Q: The target is a phage tail assembly chaperone from Pseudomonadota, possibly just one domain of it.

Target sequence: MFKIEDQPKLVEWPVSVNVPQDGGKIKKNTFTAEFELITQEELDAIYKDGGTDVDLLRQVLFNCTGVCDAEGKPIDFNDDLRDKLINIPYVRSALVAAYVECSHGKAAARKN

Starting minibinder: SEEELRELFDWFAESMTLFLINLAGQAEDDGLTPEEVEEKLQLFMDFMMHMFGVRLENILEQEQ

This is the structural model for those sequences.
Amino acid sequence: MFKIEDQPKLVEWPVSVNVPQDGGKIKKNTFTAEFELITQEELDAIYKDGGTDVDLLRQVLFNCTGVCDAEGKPIDFNDDLRDKLINIPYVRSALVAAYVECSHGKAAARKN
Amino acid sequence: SEEELRELFDWFAESMTLFLINLAGQAEDDGLTPEEVEEKLQLFMDFMMHMFGVRLENILEQEQ
């Protein structure tokens, strides 16, 4: 059932990050993000007000799971982790790409 | 201003480059079909072109 009401819609979505390694190898890393789906008008307002991808993610990225520290221990999501992920260009790019897929009907396609 | 325009173009170029690198790696690792690659590319490109337009319009309106 689809509800248009005031409650924010939070959606969990996989994020695929391919990290370049020495020797031209690629290391695939996957984690899960929880995104708030906002309207096109809200999206436009962020970028029109001088915002960028960083400002978008600060607003819509509510949680991440499957992110670990250098020792392999899971890191609990908090504002510091959000900012750390957003400041890594290839991670930020992967988060935006995942958000775009999530917001543009990939969830609807999965129902097939 | 010229600086704002330069920053806009740099943002677009960097974002597209990072996306393409990630998409290429994902395509190889996940075995994406050409159709899946095209779909992912189209979605991201549409987003970027739209936001480029929003940012460009704002820059031009402020400069009169």

All structures and binding effects here come from computational prediction, not experiment.

What do the binder substitutions N22L, in helix 1, and M51F, in helix 2, do?

A: Predicted binding is reduced. Leucine cannot keep N22's hydrogen bonds to the backbone of target S16 and N18. F51 retains methionine's packing on target L43 and Y47 and adds D44, but nearby contacts from binder H50 and N58 thin out. Either substitution could be responsible.

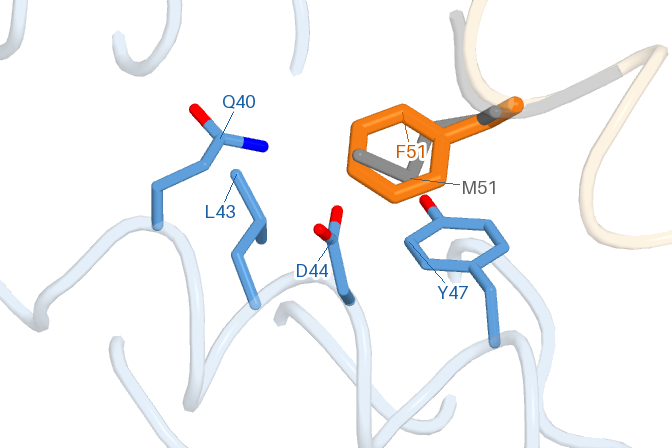
M51F beside target L43, D44 and Y47, with the old side chain gray, the new one orange and target residues blue. Only one of the repeated predictions is pictured each time, with dashes for its possible hydrogen bonds; the description keeps to bonds found in a majority of the models.

Q: What about S15Y in helix 1 with E39S in helix 2?

A: This mutant ranks lower than the start. Where serine hardly reaches the target, Y15 hydrogen-bonds to its D53 and R92 and packs against S93 and V96. However, E39's salt bridge to target K106 disappears, which may outweigh those gains.

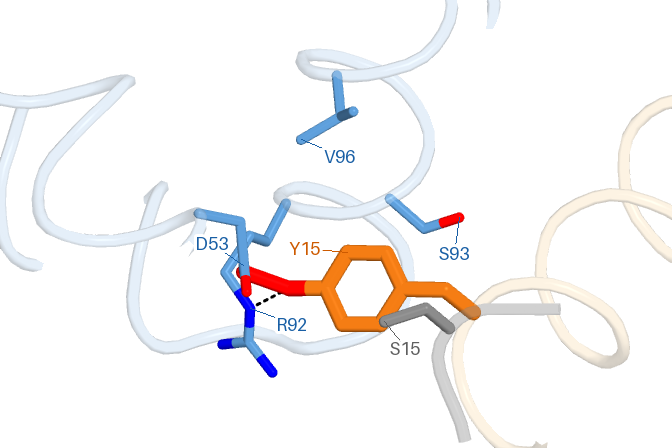
S15Y with target D53, R92, S93 and V96.

Q: And L43Y with M51N, both in helix 2?

A: They are expected to reduce affinity. Binder L43 lies against target V100, E101 and H104, while tyrosine keeps only H104. N51 holds target Y47 but loses target L43. Poorer hydrophobic packing is a likely cause.

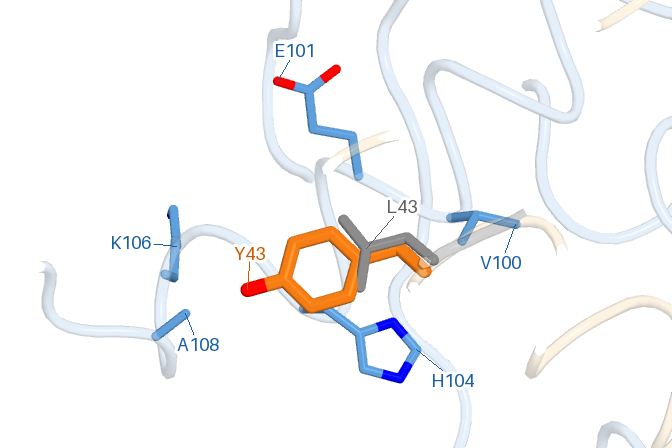
L43Y near target V100, E101 and H104.

Q: How do F44Y and E63A fare in helix 2?

A: Predicted binding is essentially unchanged. Either aromatic ring rests on target A97, and position 63 makes no lasting contact. The start remains the best design so far.

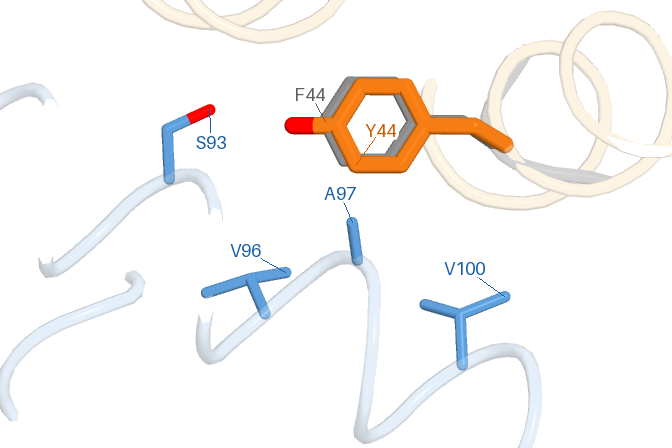
F44Y near target A97 and V100.

Q: What happens with K40R and N58S in that helix?

A: The mutant ranks about level and is not kept. Arginine only grazes target E101, lysine's salt-bridge partner. Serine preserves asparagine's packing on target K48 and the hydrogen bond to its backbone.

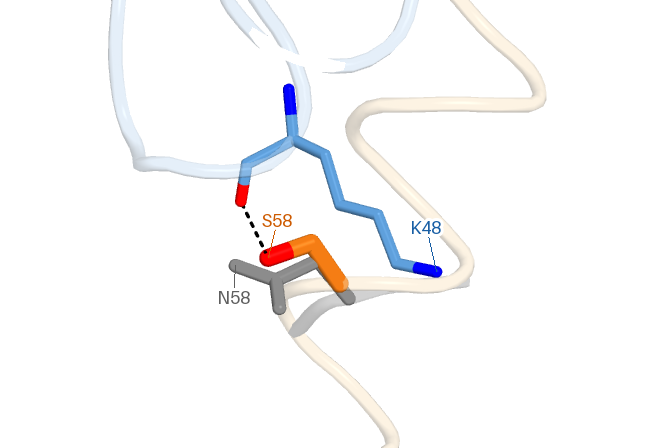
N58S beside target K48.

Q: What about F47L with M51F, a turn apart in helix 2?

A: It is predicted to bind far worse, with no reliable bound arrangement. Binder F47 normally sits against target Y47, V96 and V100. Since the earlier M51F mutant still docks, losing this ring is the likelier cause.

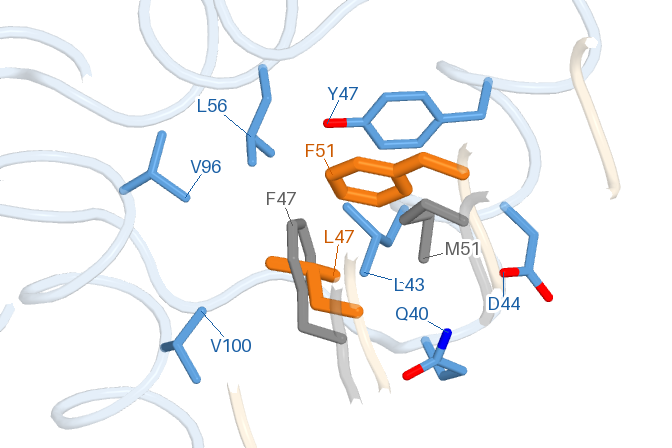
F47L and M51F among target L43, Y47, V96 and V100.

Q: And F47M, paired with E14V in helix 1?

A: This ranks far lower, and again the binder's placement is uncertain. E14 only brushes target P89, so suspicion falls on position 47, where methionine may not replace a broad, rigid ring. Neither substitution is isolated, though.

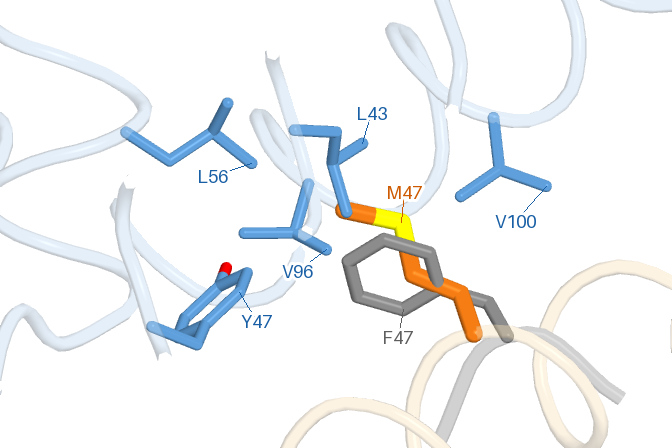
F47M near target Y47, V96 and V100.

Q: What does D29L in helix 1 do alongside K40R?

A: Predicted binding stays about the same. Leucine leans on target K28 as aspartate does, and binder Q26 gains a hydrogen bond to target S16. R40 again scarcely meets target E101. Neither substitution is retained.

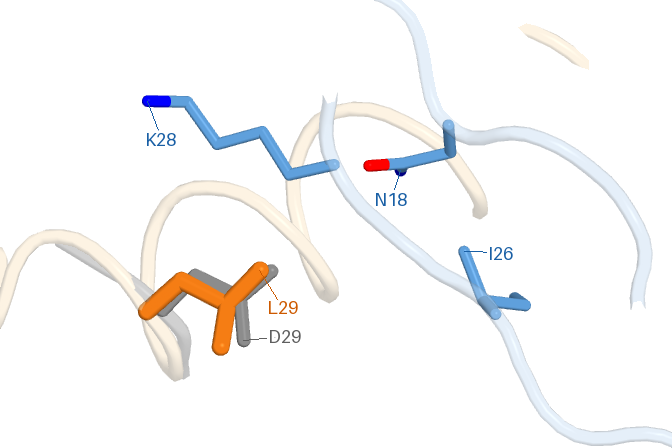
D29L near target I26 and K28.

Q: How about L43V and M51Q in helix 2?

A: The pair is expected to reduce affinity. The shorter valine loses target E101. Q51 hydrogen-bonds to target D44 but gives up target L43, and binder V54 loses target Y47. Polar gains, including a salt bridge from binder E14 to target R92, apparently do not replace the packing.

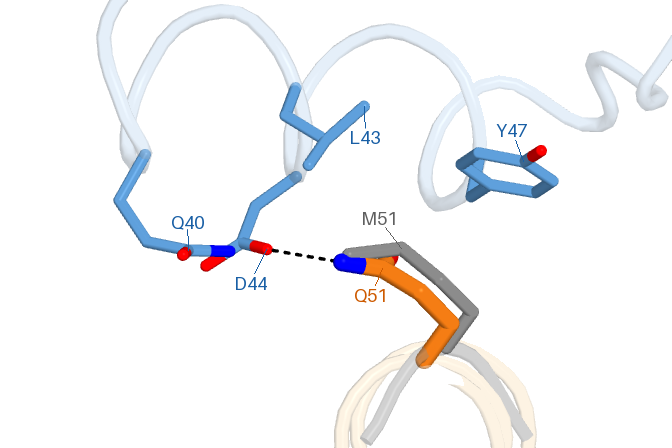
M51Q with target L43, D44 and Y47.

Q: What if N22Q accompanies K40R?

A: Predicted binding is reduced. The longer glutamine loses N22's backbone hydrogen bonds to target S16 and N18, and R40 lies near the like-charged target R110. As K40R appears in two neutral mutants, N22Q is the stronger suspect.

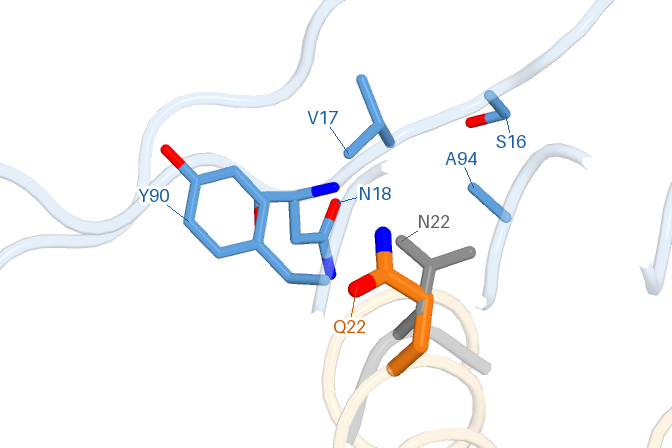
N22Q near target S16, V17 and N18.

Q: What about D29Y in helix 1 and H50R in helix 2?

A: They are expected to enhance affinity, making this the best design so far. Y29 keeps the contact with target K28, packs on target I26 and hydrogen-bonds to its backbone. R50 trades histidine's hydrogen bonds to target Q40 and D44 for packing on Q40 and a salt bridge with D44. Both plausibly help, but their shares are unknown.

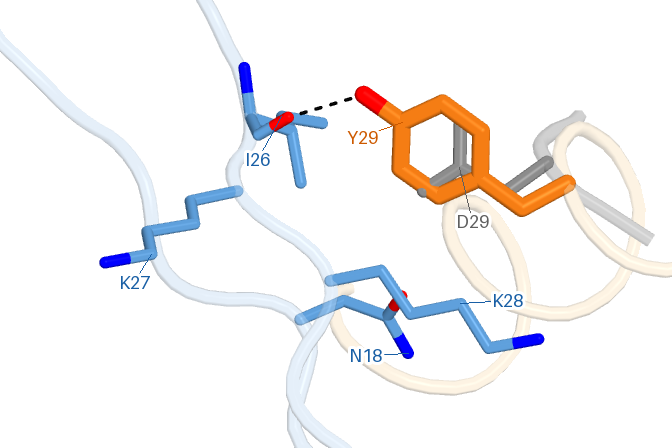
D29Y with target I26, K27 and K28.

Q: On that new background, what do F47W and R55V do in helix 2?

A: The mutant ranks lower. Tryptophan keeps target Y47, V96 and V100 but loses target L43, which F47 now touches. Valine, like R55, meets target Y47, while binder W11 loses it. The larger ring may fit less well, though R55V could also matter.

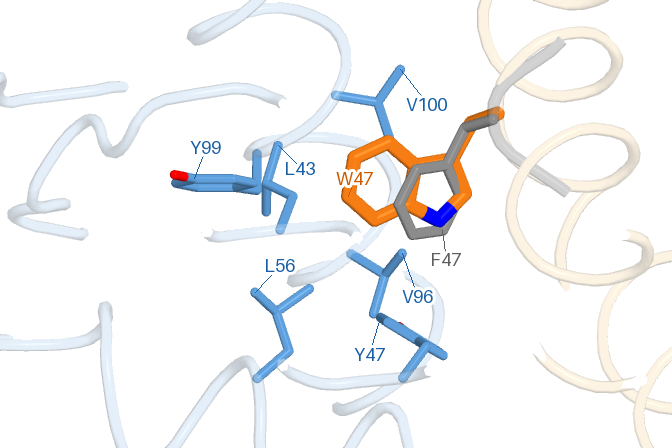
F47W among target L43, Y47, V96 and V100.

Q: And D30E in helix 1 with K40Q?

A: This is predicted to bind worse. E30 keeps the salt bridge to target K28 and adds a hydrogen bond to target S16. Uncharged glutamine cannot form lysine's salt bridge with target E101, so losing the positive charge may be the cost.

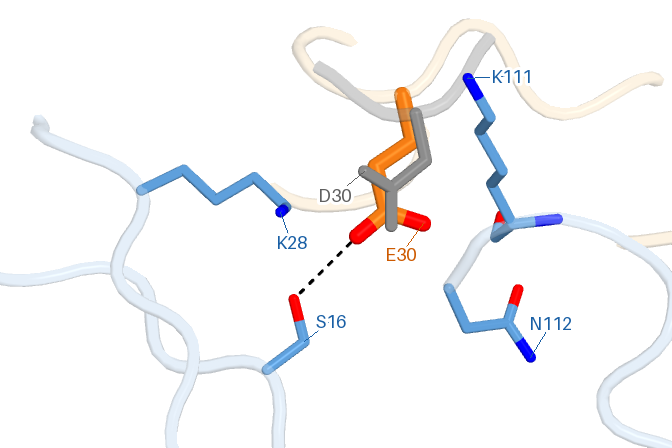
D30E near target S16 and K28.

Q: How do E36I and V54H, both in helix 2, compare?

A: Predicted binding is improved, and both are carried forward. H54 preserves valine's packing on target D44, Y47 and K48 and adds a hydrogen bond to D44. Position 36 has no persistent contact either way, so histidine is the likelier contributor.

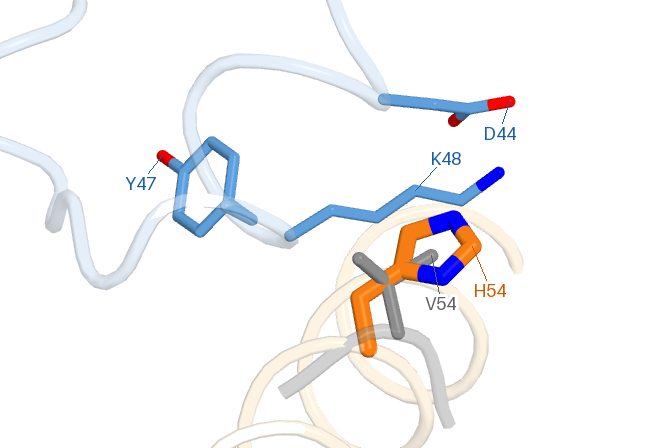
V54H with target D44, Y47 and K48.

Q: What about E4K and R6E, near the start of helix 1?

A: This mutant ranks higher and becomes the best design so far. Neither position touches the target consistently, before or after, so contacts do not explain the gain.

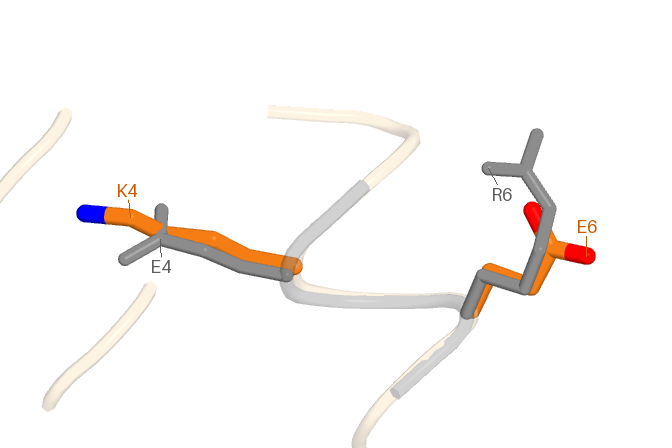
E4K and R6E, with no target residue close enough to draw.

Q: What happens with D30E and the reversion I36E?

A: Predicted binding is about the same, so neither is adopted. This time E30 loses the salt bridge to target K28 and only skims target S16 and T30. Position 36 remains out of contact. Neither that bridge nor the isoleucine appears essential.

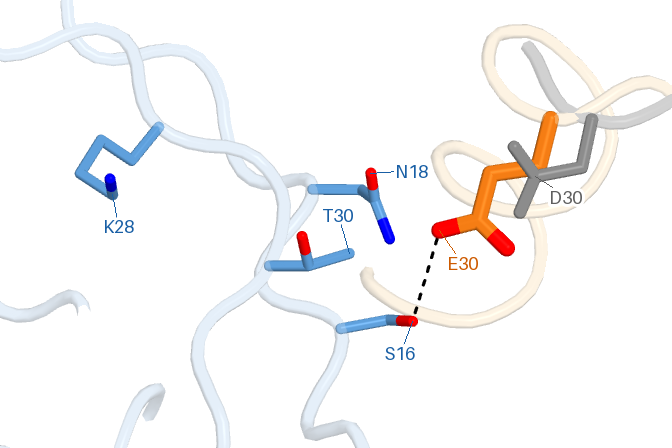
D30E near target S16, K28 and T30.

Q: And E14M in helix 1 with R55N in helix 2?

A: They are expected to reduce affinity sharply, leaving no dependable docked structure. Beforehand, E14 lightly touches target P89 and R92, and R55 packs on target Y47. These modest contacts do not explain so large a drop, and either substitution could cause it.

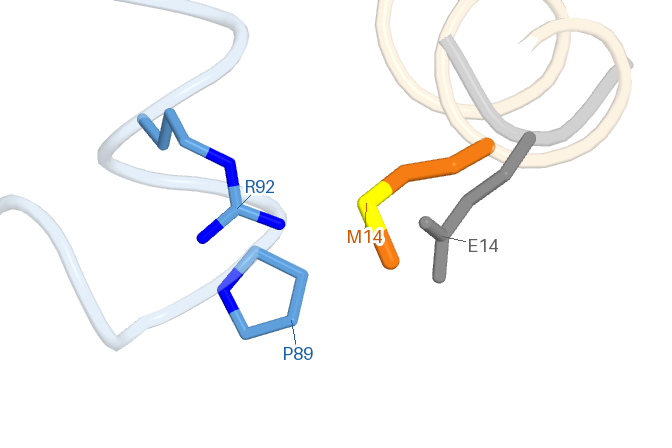
E14M near target P89 and R92, with the mutant laid onto the earlier design's pose.

Q: Which design is best overall?

A: The one carrying E4K, R6E, D29Y, E36I, H50R and V54H. It is predicted to bind far better than the start, with a confidently modelled interface.

Final sequence: SEEKLEELFDWFAESMTLFLINLAGQAEYDGLTPEIVEEKLQLFMDFMMRMFGHRLENILEQEQ

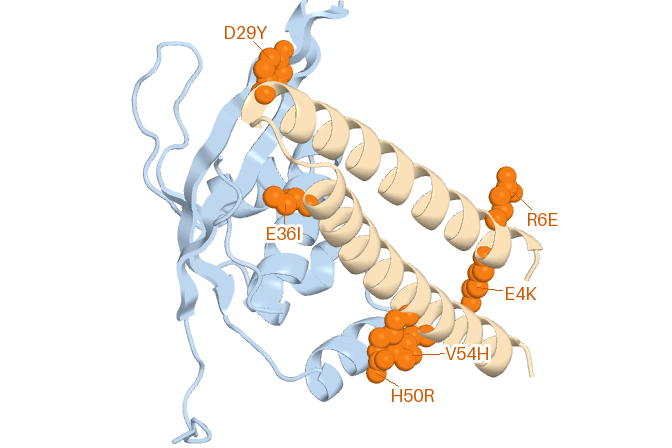
The final complex, with the target pale blue, the binder pale orange and side chains that differ from the start as orange spheres.

Q: What does this target want from a binder?

A: The predictions favor a hydrophobic center, with binder F47 and M51 against the target patch of L43, Y47, V96 and V100. Binder L18, F19, L43 and F44 extend the packing across target P89, S93, A97 and H104.

Around it, they favor well-placed polar groups. Binder R50 and H54 both engage target D44, and a positive residue at 40 faces target E101. Binder W11 hydrogen-bonds to target D53, and a small polar residue at 58 meets the backbone of target K48. Along the target's strands, binder N22 and Y29 suit the backbone of S16, N18 and I26.

The predictions argue against replacing binder F47, N22 or M51 or neutralizing K40, and suggest caution at E14, L43 and R55. Because substitutions come in pairs, these assignments are inferences. Extra hydrogen bonds alone are no guarantee, especially when existing packing or a salt bridge is lost.